Q: The target is an acyl-CoA thioesterase from Chloroflexota: MRFAETDAMGVVHHSAYIVWFEAARVAWMEAIGLPYAEFAASGHHFSVTGLRGEYRAPARFGDVVRVTASLSQLRSRQVTFEYTVTHAETGQLLMTGATDHICVDLEGKMTRIPDVFVERIRSGIEKLAAGHP

The starting antibody Fv, numbered sequentially along each chain, is: VH: DVQLQESGPSLVKPSQTLSLTCSVTGDSITSDRWSWIRKFPGNRLEYMGFVIDEKHKKYNPSLKSRISITRDTSKNQYYLDLNSVTTEDTATYYCANSEGRYWGQGTLVTVSA VL: DIVLTQSPATLSVTPGNSVSLSCRASQSVDDWFHWYQQKSHESPRLLIKYADELESGIPSRFSGSGSGTDFTLSINSVETEDFGMYFCQQHAGSPYTFGGGTKLEIK

This is the structural model for those sequences.
């Protein structure tokens, strides 16, 4: 069964942002130089444990949105991402959100983020902030 | 069982480069992050920096212009080069994995004319 | 630089008694925090990682607590082999730093 992207009033259904958040954080990990596929291949995953959001204005079917992710917390076993959703043409803030994650192994048990990946994340954040091309 | 062993000179003259080798046995150096730490007279420890690979290194800013940490995966070794040493660089030098589980024995390096 | 302040500088204890060693960070280090022991003429030995995780092979009389800026190493029923230096370390911010150490000595 599929969710519709818009509700009966022609606006985007509020559950669509969960898919957008996921896409944004996968893209963020690529941009910082640790593709999620490589992280997963090491036997680790970020499992969502919390989700929050605040709707500021509705998006309509056919609107182009810009979803921006950033890492707001990096702990030894946990990460938190924060998101903004803006209208691509007008810049209007449509939504803010956050997701909390734990690092898990292949058996689903909480584990530490491997030390080498922690430092690759930190280095990638520094390079991104320095405006590398 | 992982073992680390520092090697290099015990005496270096001021203005020269201090070069140390850490030999790692029992594991591949590609599987971890590797550090150099030194202990000054008086029990002060200083973290010098680390290497993961050629693209991921970090150095203590106080040493940035003088320090280089490199590795050779074919020899399973990593290295410290510290340029332009002074008597203030006299210390016991340790190699360690960055989690701190494995340490070398430490090697005392004296900088003296 | 993040400054780690260890107290007391020296702690004298009779074997069998329990002690606590303090380390305070000048800013939050979350759980990016370790405790080491170093005896004379030995390399440092990891005791506690990530503030409260006991390293494999370390006796259970050692424990760590705290987060953020205030951290404690506790040794329940000190044994003669426990005397020596204890250092805290943060690796939350570059450069990574150590505390000045606490000497645990026999009373």
């Amino acid at each position: 069964m599929r969710f519709a992207e818009t509700d009966a009033m022609g606006v985007v259904h509020h559950s669509a942002y969960i898919v957008w958040f996921e896409a944004a954080r996968v893209a963020w990990m690529e941009a910082i130089g640790l593709p999620y596929a490589e992280f997963a291949a090491s036997g680790h995953h970020f499992s969502v444990t919390g989700l929050r959001g605040e709707y500021r204005a509705p998006a309509r079917f056919g609107d182009v949105v810009r979803v921006t992710a950033s890492l707001s917390q990096l702990r030894s076993r946990q990460v938190t991402f924060e998101y903004t959703v803006t209208h691509a043409e007008t810049g209007q803030l449509l939504m803010t959100g956050a997701t909390d994650h734990i690092c898990v192994d292949l058996e689903g048990k909480m584990t530490r983020i491997p030390d080498v990946f922690v430092e690759r994340i930190r280095s990638g954040i520094e390079k991104l902030a320095a405006g590398h091309p | 069982d992982v073992q680390l062993q520092e090697s290099g000179p015990s005496l270096v003259k001021p203005s020269q480069t201090l070069s140390l080798t850490c030999s790692v046995t029992g594991d591949s150096i590609t599987s971890d992050r590797w550090s150099w730490i030194r202990k000054f007279p008086g029990n002060r420890l200083e973290y010098m920096g680390f290497v993961i690979d050629e693209k991921h290194k970090k150095y203590n800013p106080s040493l940035k212009s003088r320090i280089s940490i490199t590795r050779d995966t074919s020899k399973n070794q990593y290295y410290l080069d510290l340029n332009s040493v002074t008597t203030e660089d006299t210390a016991t030098y340790y190699c360690a994995n960055s989690e701190g589980r494995y340490w070398g024995q430490g090697t005392l390096v004296t900088v003296s004319a | 630089d993040i400054v780690l302040t260890q107290s007391p500088a020296t702690l004298s204890v009779t074997p069998g008694n329990s002690v606590s060693l303090s380390c305070r960070a000048s800013q939050s280090v979350d759980d990016w925090f370790h405790w080491y022991q170093q005896k004379s003429h030995e390399s440092p030995r990891l005791l506690i990682k990530y503030a409260d995780e006991l390293e494999s092979g370390i006796p259970s009389r050692f424990s760590g607590s705290g987060s953020g800026t205030d951290f404690t190493l506790s040794i329940n029923s000190v044994e003669t082999e426990d005397f020596g230096m204890y250092f805290c370390q943060q690796h939350a911010g570059s450069p990574y730093t150590f505390g000045g150490g606490t000497k645990l000595e026999i009373k």

A: All structures and binding outcomes here are a computer model's predictions, not measurements.

Q: What do heavy-chain K57I and light-chain D30I do together?

A: Predicted binding is improved, and this variant becomes the parent. Light-chain Asp30 only grazes the target's Arg75, whereas isoleucine packs against it. Heavy-chain position 57 has no steady contact before or after, and hydrogen bonds to target Ser76 and Arg122 are lost elsewhere. The new packing may help, but neither change is tested alone.

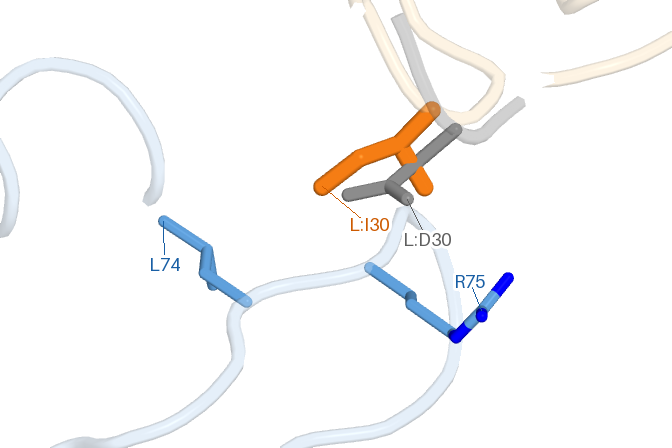
Light-chain D30I near target Leu74 and Arg75, with the old side chain gray, the new one orange and target residues blue. Here and below, any dashes link polar atoms that lie close in one sampled model; some don't hold up in repeat predictions, and the text doesn't count them.

Q: What about heavy-chain I52F with heavy-chain E99K?

A: Predicted binding is much weaker, so the parent stays. In the parent, heavy-chain Ile52 rests against target Val116, and heavy-chain Glu99 against the similarly charged target Asp115. Lysine looks complementary on paper, but the model cannot place this variant confidently, leaving no new contacts to interpret.

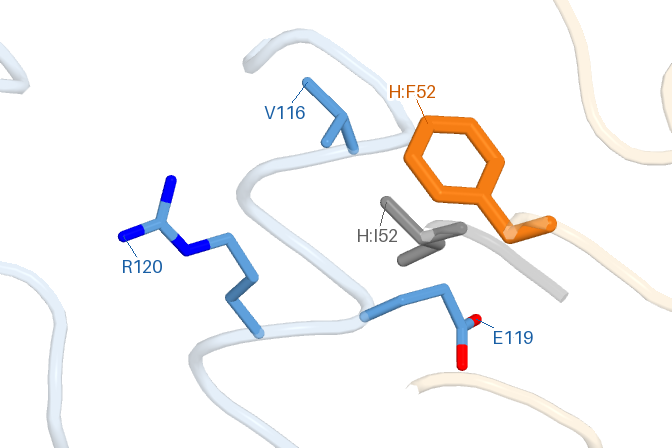
Heavy-chain I52F with target Val116, Glu119 and Arg120.

Q: And heavy-chain D32G alone?

A: It gives a predicted gain and is carried forward. Heavy-chain Asp32 puts a negative charge near target Asp115, while glycine just brushes target Val116. Heavy-chain Arg33 now packs against Asp115, heavy-chain Glu99 leaves it, and light-chain Tyr96 regains its hydrogen bond to target Arg122. Reduced repulsion may contribute, as may glycine's small size and flexibility.

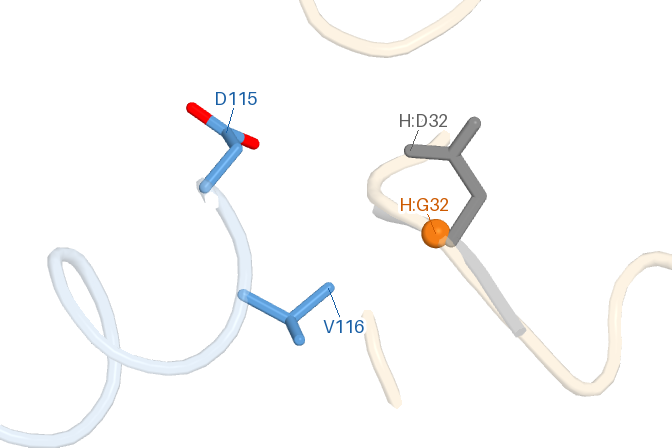
Heavy-chain D32G beside target Asp115 and Val116.

Q: How does heavy-chain S98Y fare?

A: It is predicted to bind worse and is dropped. Both serine and tyrosine lie against target Asp115, and heavy-chain Arg33 even gains a salt bridge to target Glu119. The contacts do not explain the loss, though the ring may be too bulky here.

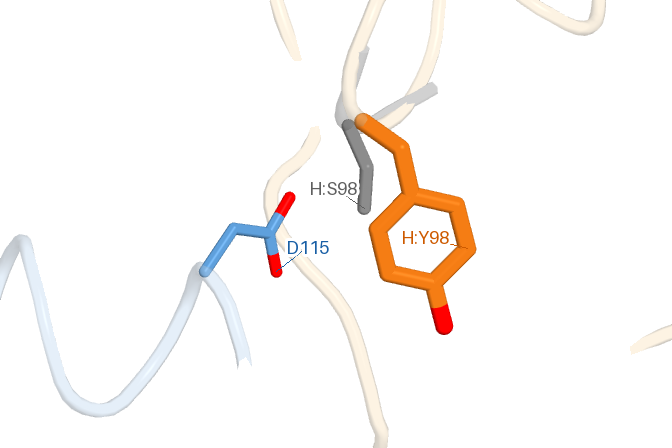
Heavy-chain S98Y next to target Asp115.

Q: Suppose heavy-chain G32D is paired with light-chain Y96F?

A: Predicted binding is reduced, and neither is kept. The aspartate again sits near target Asp115. Without its hydroxyl, light-chain residue 96 loses hydrogen bonds to target Glu119 and Arg122 and only skims the latter. Undoing the earlier glycine change could account for the loss, so phenylalanine's own effect is unclear.

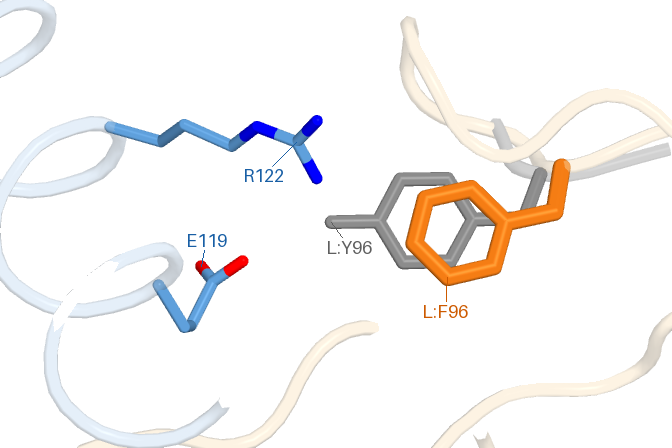
Light-chain Y96F with target Glu119 and Arg122.

Q: What happens with heavy-chain I52T and light-chain Y50G?

A: The result is a predicted loss, leaving the parent in place. Heavy-chain Thr52 keeps isoleucine's contact with target Val116 but not with Glu119. Light-chain Gly50 exchanges the ring's packing against target Ser76 and Arg112 for a backbone hydrogen bond to target Arg77. Salt bridges also rearrange, but lost packing at either position is a plausible cause.

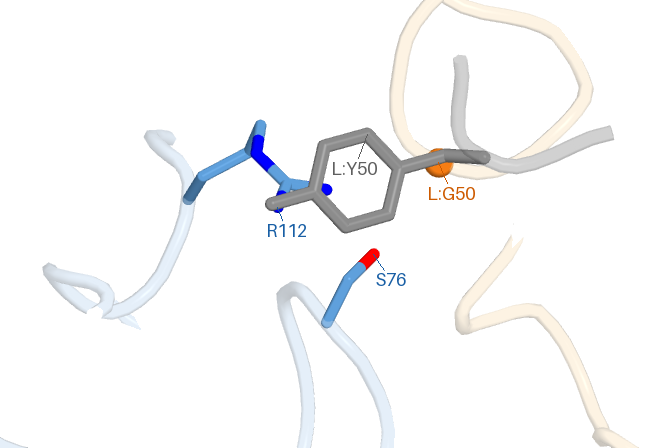
Light-chain Y50G near target Ser76 and Arg112.

Q: And heavy-chain R33S with light-chain I30V?

A: By the model, this variant is far less likely to bind, and it is set aside. Heavy-chain Arg33 lies against target Asp115 and Glu119 and forms a salt bridge with Asp115; serine merely grazes target Val116. Light-chain Val30 preserves the contact with target Arg75. Removing a long, positive side chain from the acidic patch therefore seems the likelier cause.

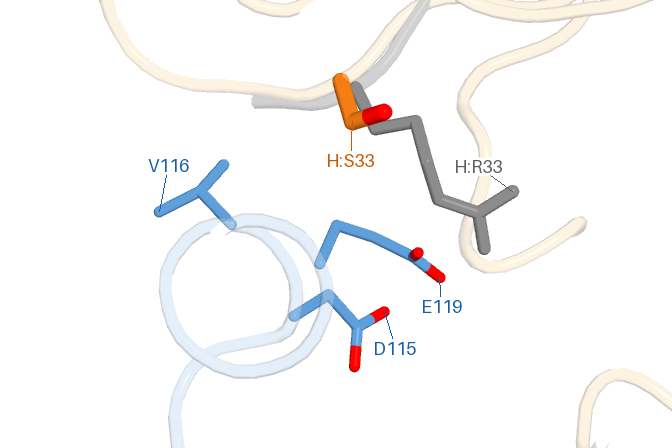
Heavy-chain R33S with target Asp115, Val116 and Glu119.

Q: What do heavy-chain K58L and light-chain W32L give?

A: Predicted binding is weaker, so the parent stands. Heavy-chain Lys58 trades salt bridges to target Glu119 and Glu126 for leucine's contact with target Ala130. Light-chain Trp32 hydrogen-bonds to the target's Leu74 backbone and covers its Leu74, Arg75, Ser76 and Val118; leucine instead meets target Arg122 and Ile125. The antibody docks differently, making the changes hard to separate.

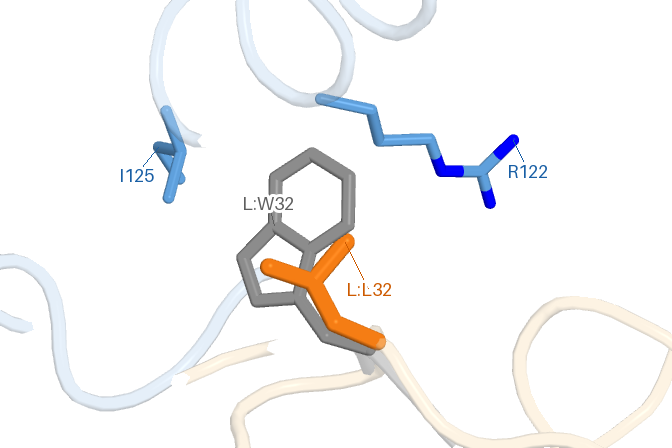
Light-chain W32L by target Arg122 and Ile125, with the parent overlaid on the variant's pose.

Q: What if light-chain W32L comes with heavy-chain H56F instead?

A: There is a large predicted loss, and the pair is discarded. The changes replace heavy-chain His56, which rests on target Arg120, and the tryptophan spanning target Leu74 to Ser76. No reliable pose emerges to show which matters more.

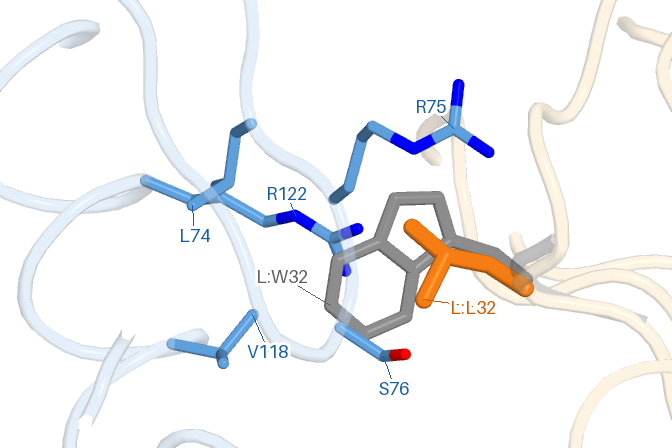
Light-chain W32L overlaid on the parent's pose, with target Leu74, Arg75, Ser76, Val118 and Arg122.

Q: How about heavy-chain F50L by itself?

A: Predicted binding is sharply reduced, so phenylalanine stays. Heavy-chain Phe50 packs against target Glu119, and with leucine the model finds no convincing arrangement. Hydrophobicity alone seems insufficient; the flat ring may provide a surface for the glutamate's carbon chain.

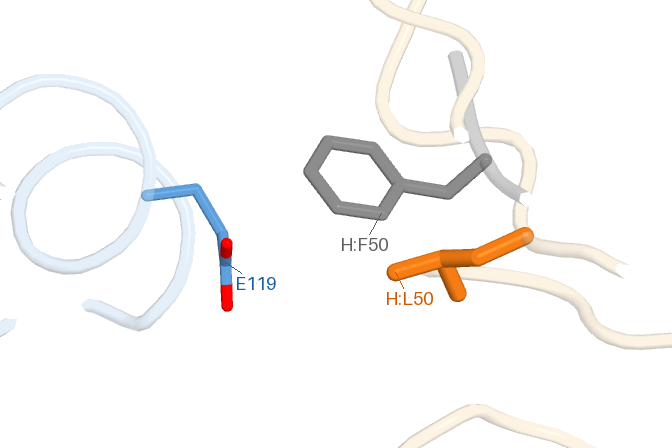
Heavy-chain F50L beside target Glu119.

Q: And light-chain I30F?

A: Predicted binding is essentially unchanged, and the parent keeps isoleucine. Both side chains lean on target Arg75, although heavy-chain Arg33 loses its packing against target Asp115. The position appears to tolerate a larger hydrophobic residue without benefiting from it.

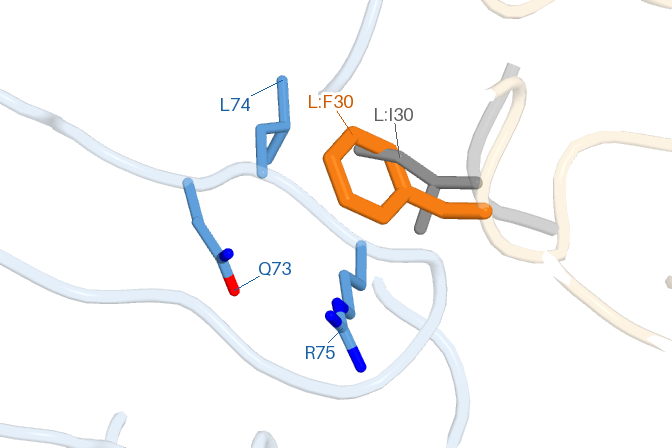
Light-chain I30F with target Gln73, Leu74 and Arg75.

Q: What comes of light-chain D31T together with light-chain W32L?

A: This variant is predicted to bind better and becomes the parent. Light-chain Asp31 hydrogen-bonds to target Ser76; threonine instead touches target Gln73 and takes over tryptophan's hydrogen bond to the target's Leu74 backbone. Light-chain Leu32 fits against target Leu74 and Arg122. The pose shifts: heavy-chain Arg33 swaps its salt bridge with target Asp115 for a backbone hydrogen bond, and heavy-chain Lys58 loses its bridge to target Glu126. Threonine may supply the bond leucine cannot, though the earlier W32L variants also carried heavy-chain changes.

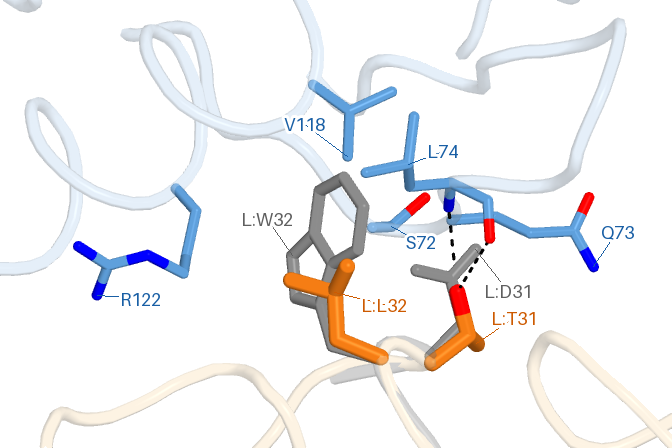
Light-chain D31T and W32L near target Gln73, Leu74 and Arg122, with the preceding design overlaid on the variant's pose.

Q: What about heavy-chain F50M plus light-chain Y96T?

A: It is predicted to bind far worse, and neither change is adopted. In the parent, heavy-chain Phe50 contacts target Glu119, while light-chain Tyr96 hydrogen-bonds to target Glu119 and Arg122 and packs against the latter. Losing both rings may leave this helix unsupported, but the variant's pose is too uncertain to tell.

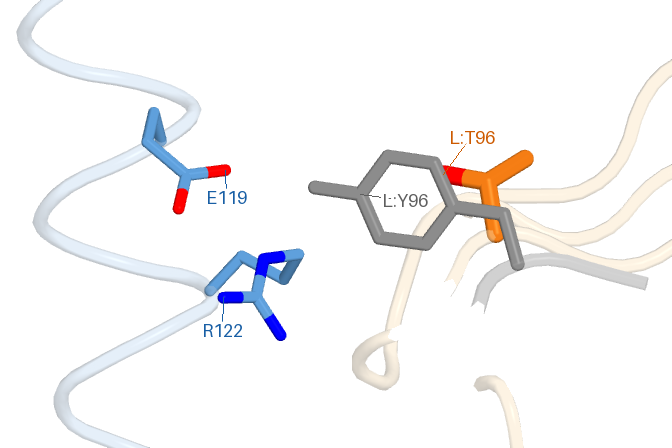
Light-chain Y96T overlaid on the parent's pose, with target Glu119 and Arg122.

Q: How does heavy-chain G32N do?

A: Predicted binding is greatly reduced, so glycine remains. Either residue makes only glancing contact with target Asp115. Elsewhere, heavy-chain His56 leaves target Val116 and heavy-chain Ser98 loses its hydrogen bond to Asp115, though heavy-chain Arg33 gains a salt bridge to target Glu119. Since asparagine is neutral, glycine's advantage probably involves size or backbone shape as well as charge.

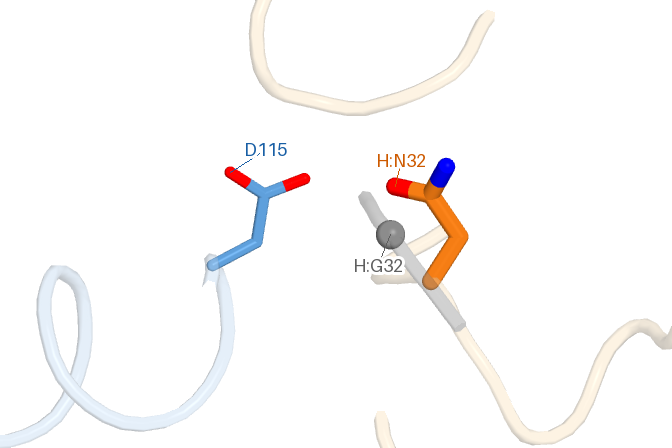
Heavy-chain G32N next to target Asp115.

Q: And heavy-chain R101E with light-chain Y96F?

A: Predicted binding is stronger, and both changes are kept. Heavy-chain Arg101 has no stable target contact, whereas glutamate forms a salt bridge with target Arg112. Light-chain Phe96 gives up tyrosine's hydrogen bonds to target Glu119 and Arg122 but still packs against Arg122. The new charge pair may drive the gain, although it is not tested alone, and the hydroxyl appears dispensable in this setting.

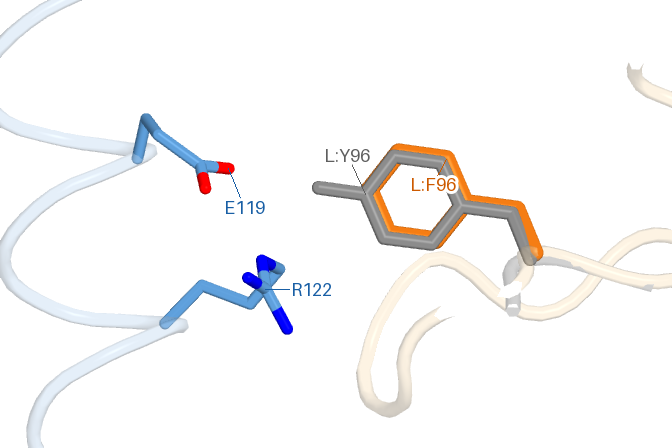
Light-chain Y96F beside target Glu119 and Arg122.

Q: What does heavy-chain F50P do?

A: The model makes it much less likely to bind, and the parent is retained. Proline loses phenylalanine's contact with target Glu119. Heavy-chain Ile57 reaches that residue instead, but heavy-chain Ile52 comes away from target Val116 and Glu119, and heavy-chain Arg33 loses its hydrogen bond to target Asp115. The ring may also help position its neighbors.

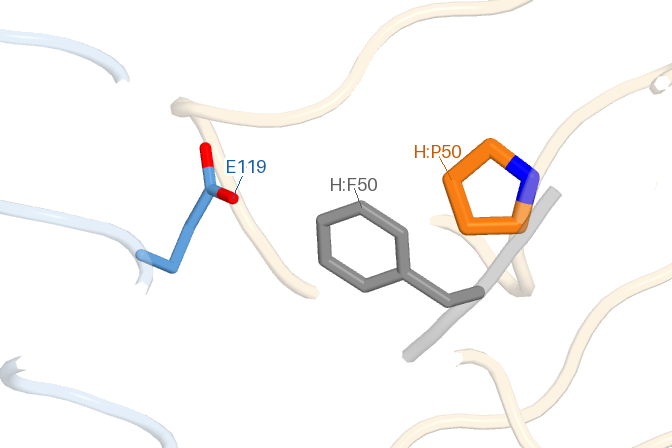
Heavy-chain F50P with target Glu119.

Q: And light-chain Y50S?

A: It brings a large predicted loss and is not kept. Light-chain Tyr50 lies across target Leu74, Arg75 and Ser76; serine packs only against Arg75, while adding a hydrogen bond to the Leu74 backbone. Heavy-chain Glu99 also loses its salt bridge to target Arg112, and light-chain Leu32 its contact with target Arg122. The added bond apparently cannot replace the ring's broad coverage.

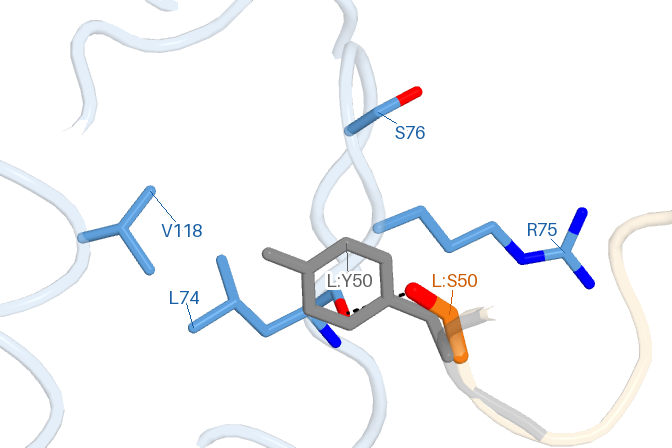
Light-chain Y50S with target Leu74, Arg75, Ser76 and Val118.

Q: Which design is best overall?

A: The one carrying heavy-chain D32G, K57I and R101E with light-chain D30I, D31T, W32L and Y96F. It has a confidently modelled interface and is predicted to bind far better than the start: VH: DVQLQESGPSLVKPSQTLSLTCSVTGDSITSGRWSWIRKFPGNRLEYMGFVIDEKHIKYNPSLKSRISITRDTSKNQYYLDLNSVTTEDTATYYCANSEGEYWGQGTLVTVSA VL: DIVLTQSPATLSVTPGNSVSLSCRASQSVITLFHWYQQKSHESPRLLIKYADELESGIPSRFSGSGSGTDFTLSINSVETEDFGMYFCQQHAGSPFTFGGGTKLEIK

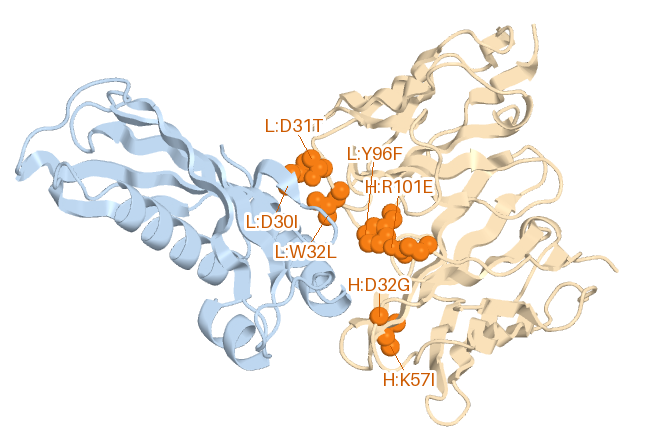
The whole final complex, with the target pale blue, the binder pale orange and side chains that differ from the start as orange spheres.

Q: What does this target want from a binder?

A: Along the target's helix, at Asp115, Val116 and Glu119, the predictions favor the ring of heavy-chain Phe50, with glycine at heavy-chain 32 and a small polar serine at 98. Paired changes also suggest keeping long, positive heavy-chain Arg33 and hydrophobic heavy-chain Ile52. Target Arg112 appears to suit acidic partners, here heavy-chain Glu99 and Glu101.

Around target Ser72 to Ser76 and Arg122, they favor a hydrophobic residue at light-chain 30, light-chain Thr31 with Leu32 to combine packing and a hydrogen bond to the target's Leu74 backbone, and aromatic rings at light-chain 50 and 96.

The predictions argue against removing the ring at position 50 of either chain, placing aspartate or asparagine at heavy-chain 32, or putting bulky tyrosine at heavy-chain 98.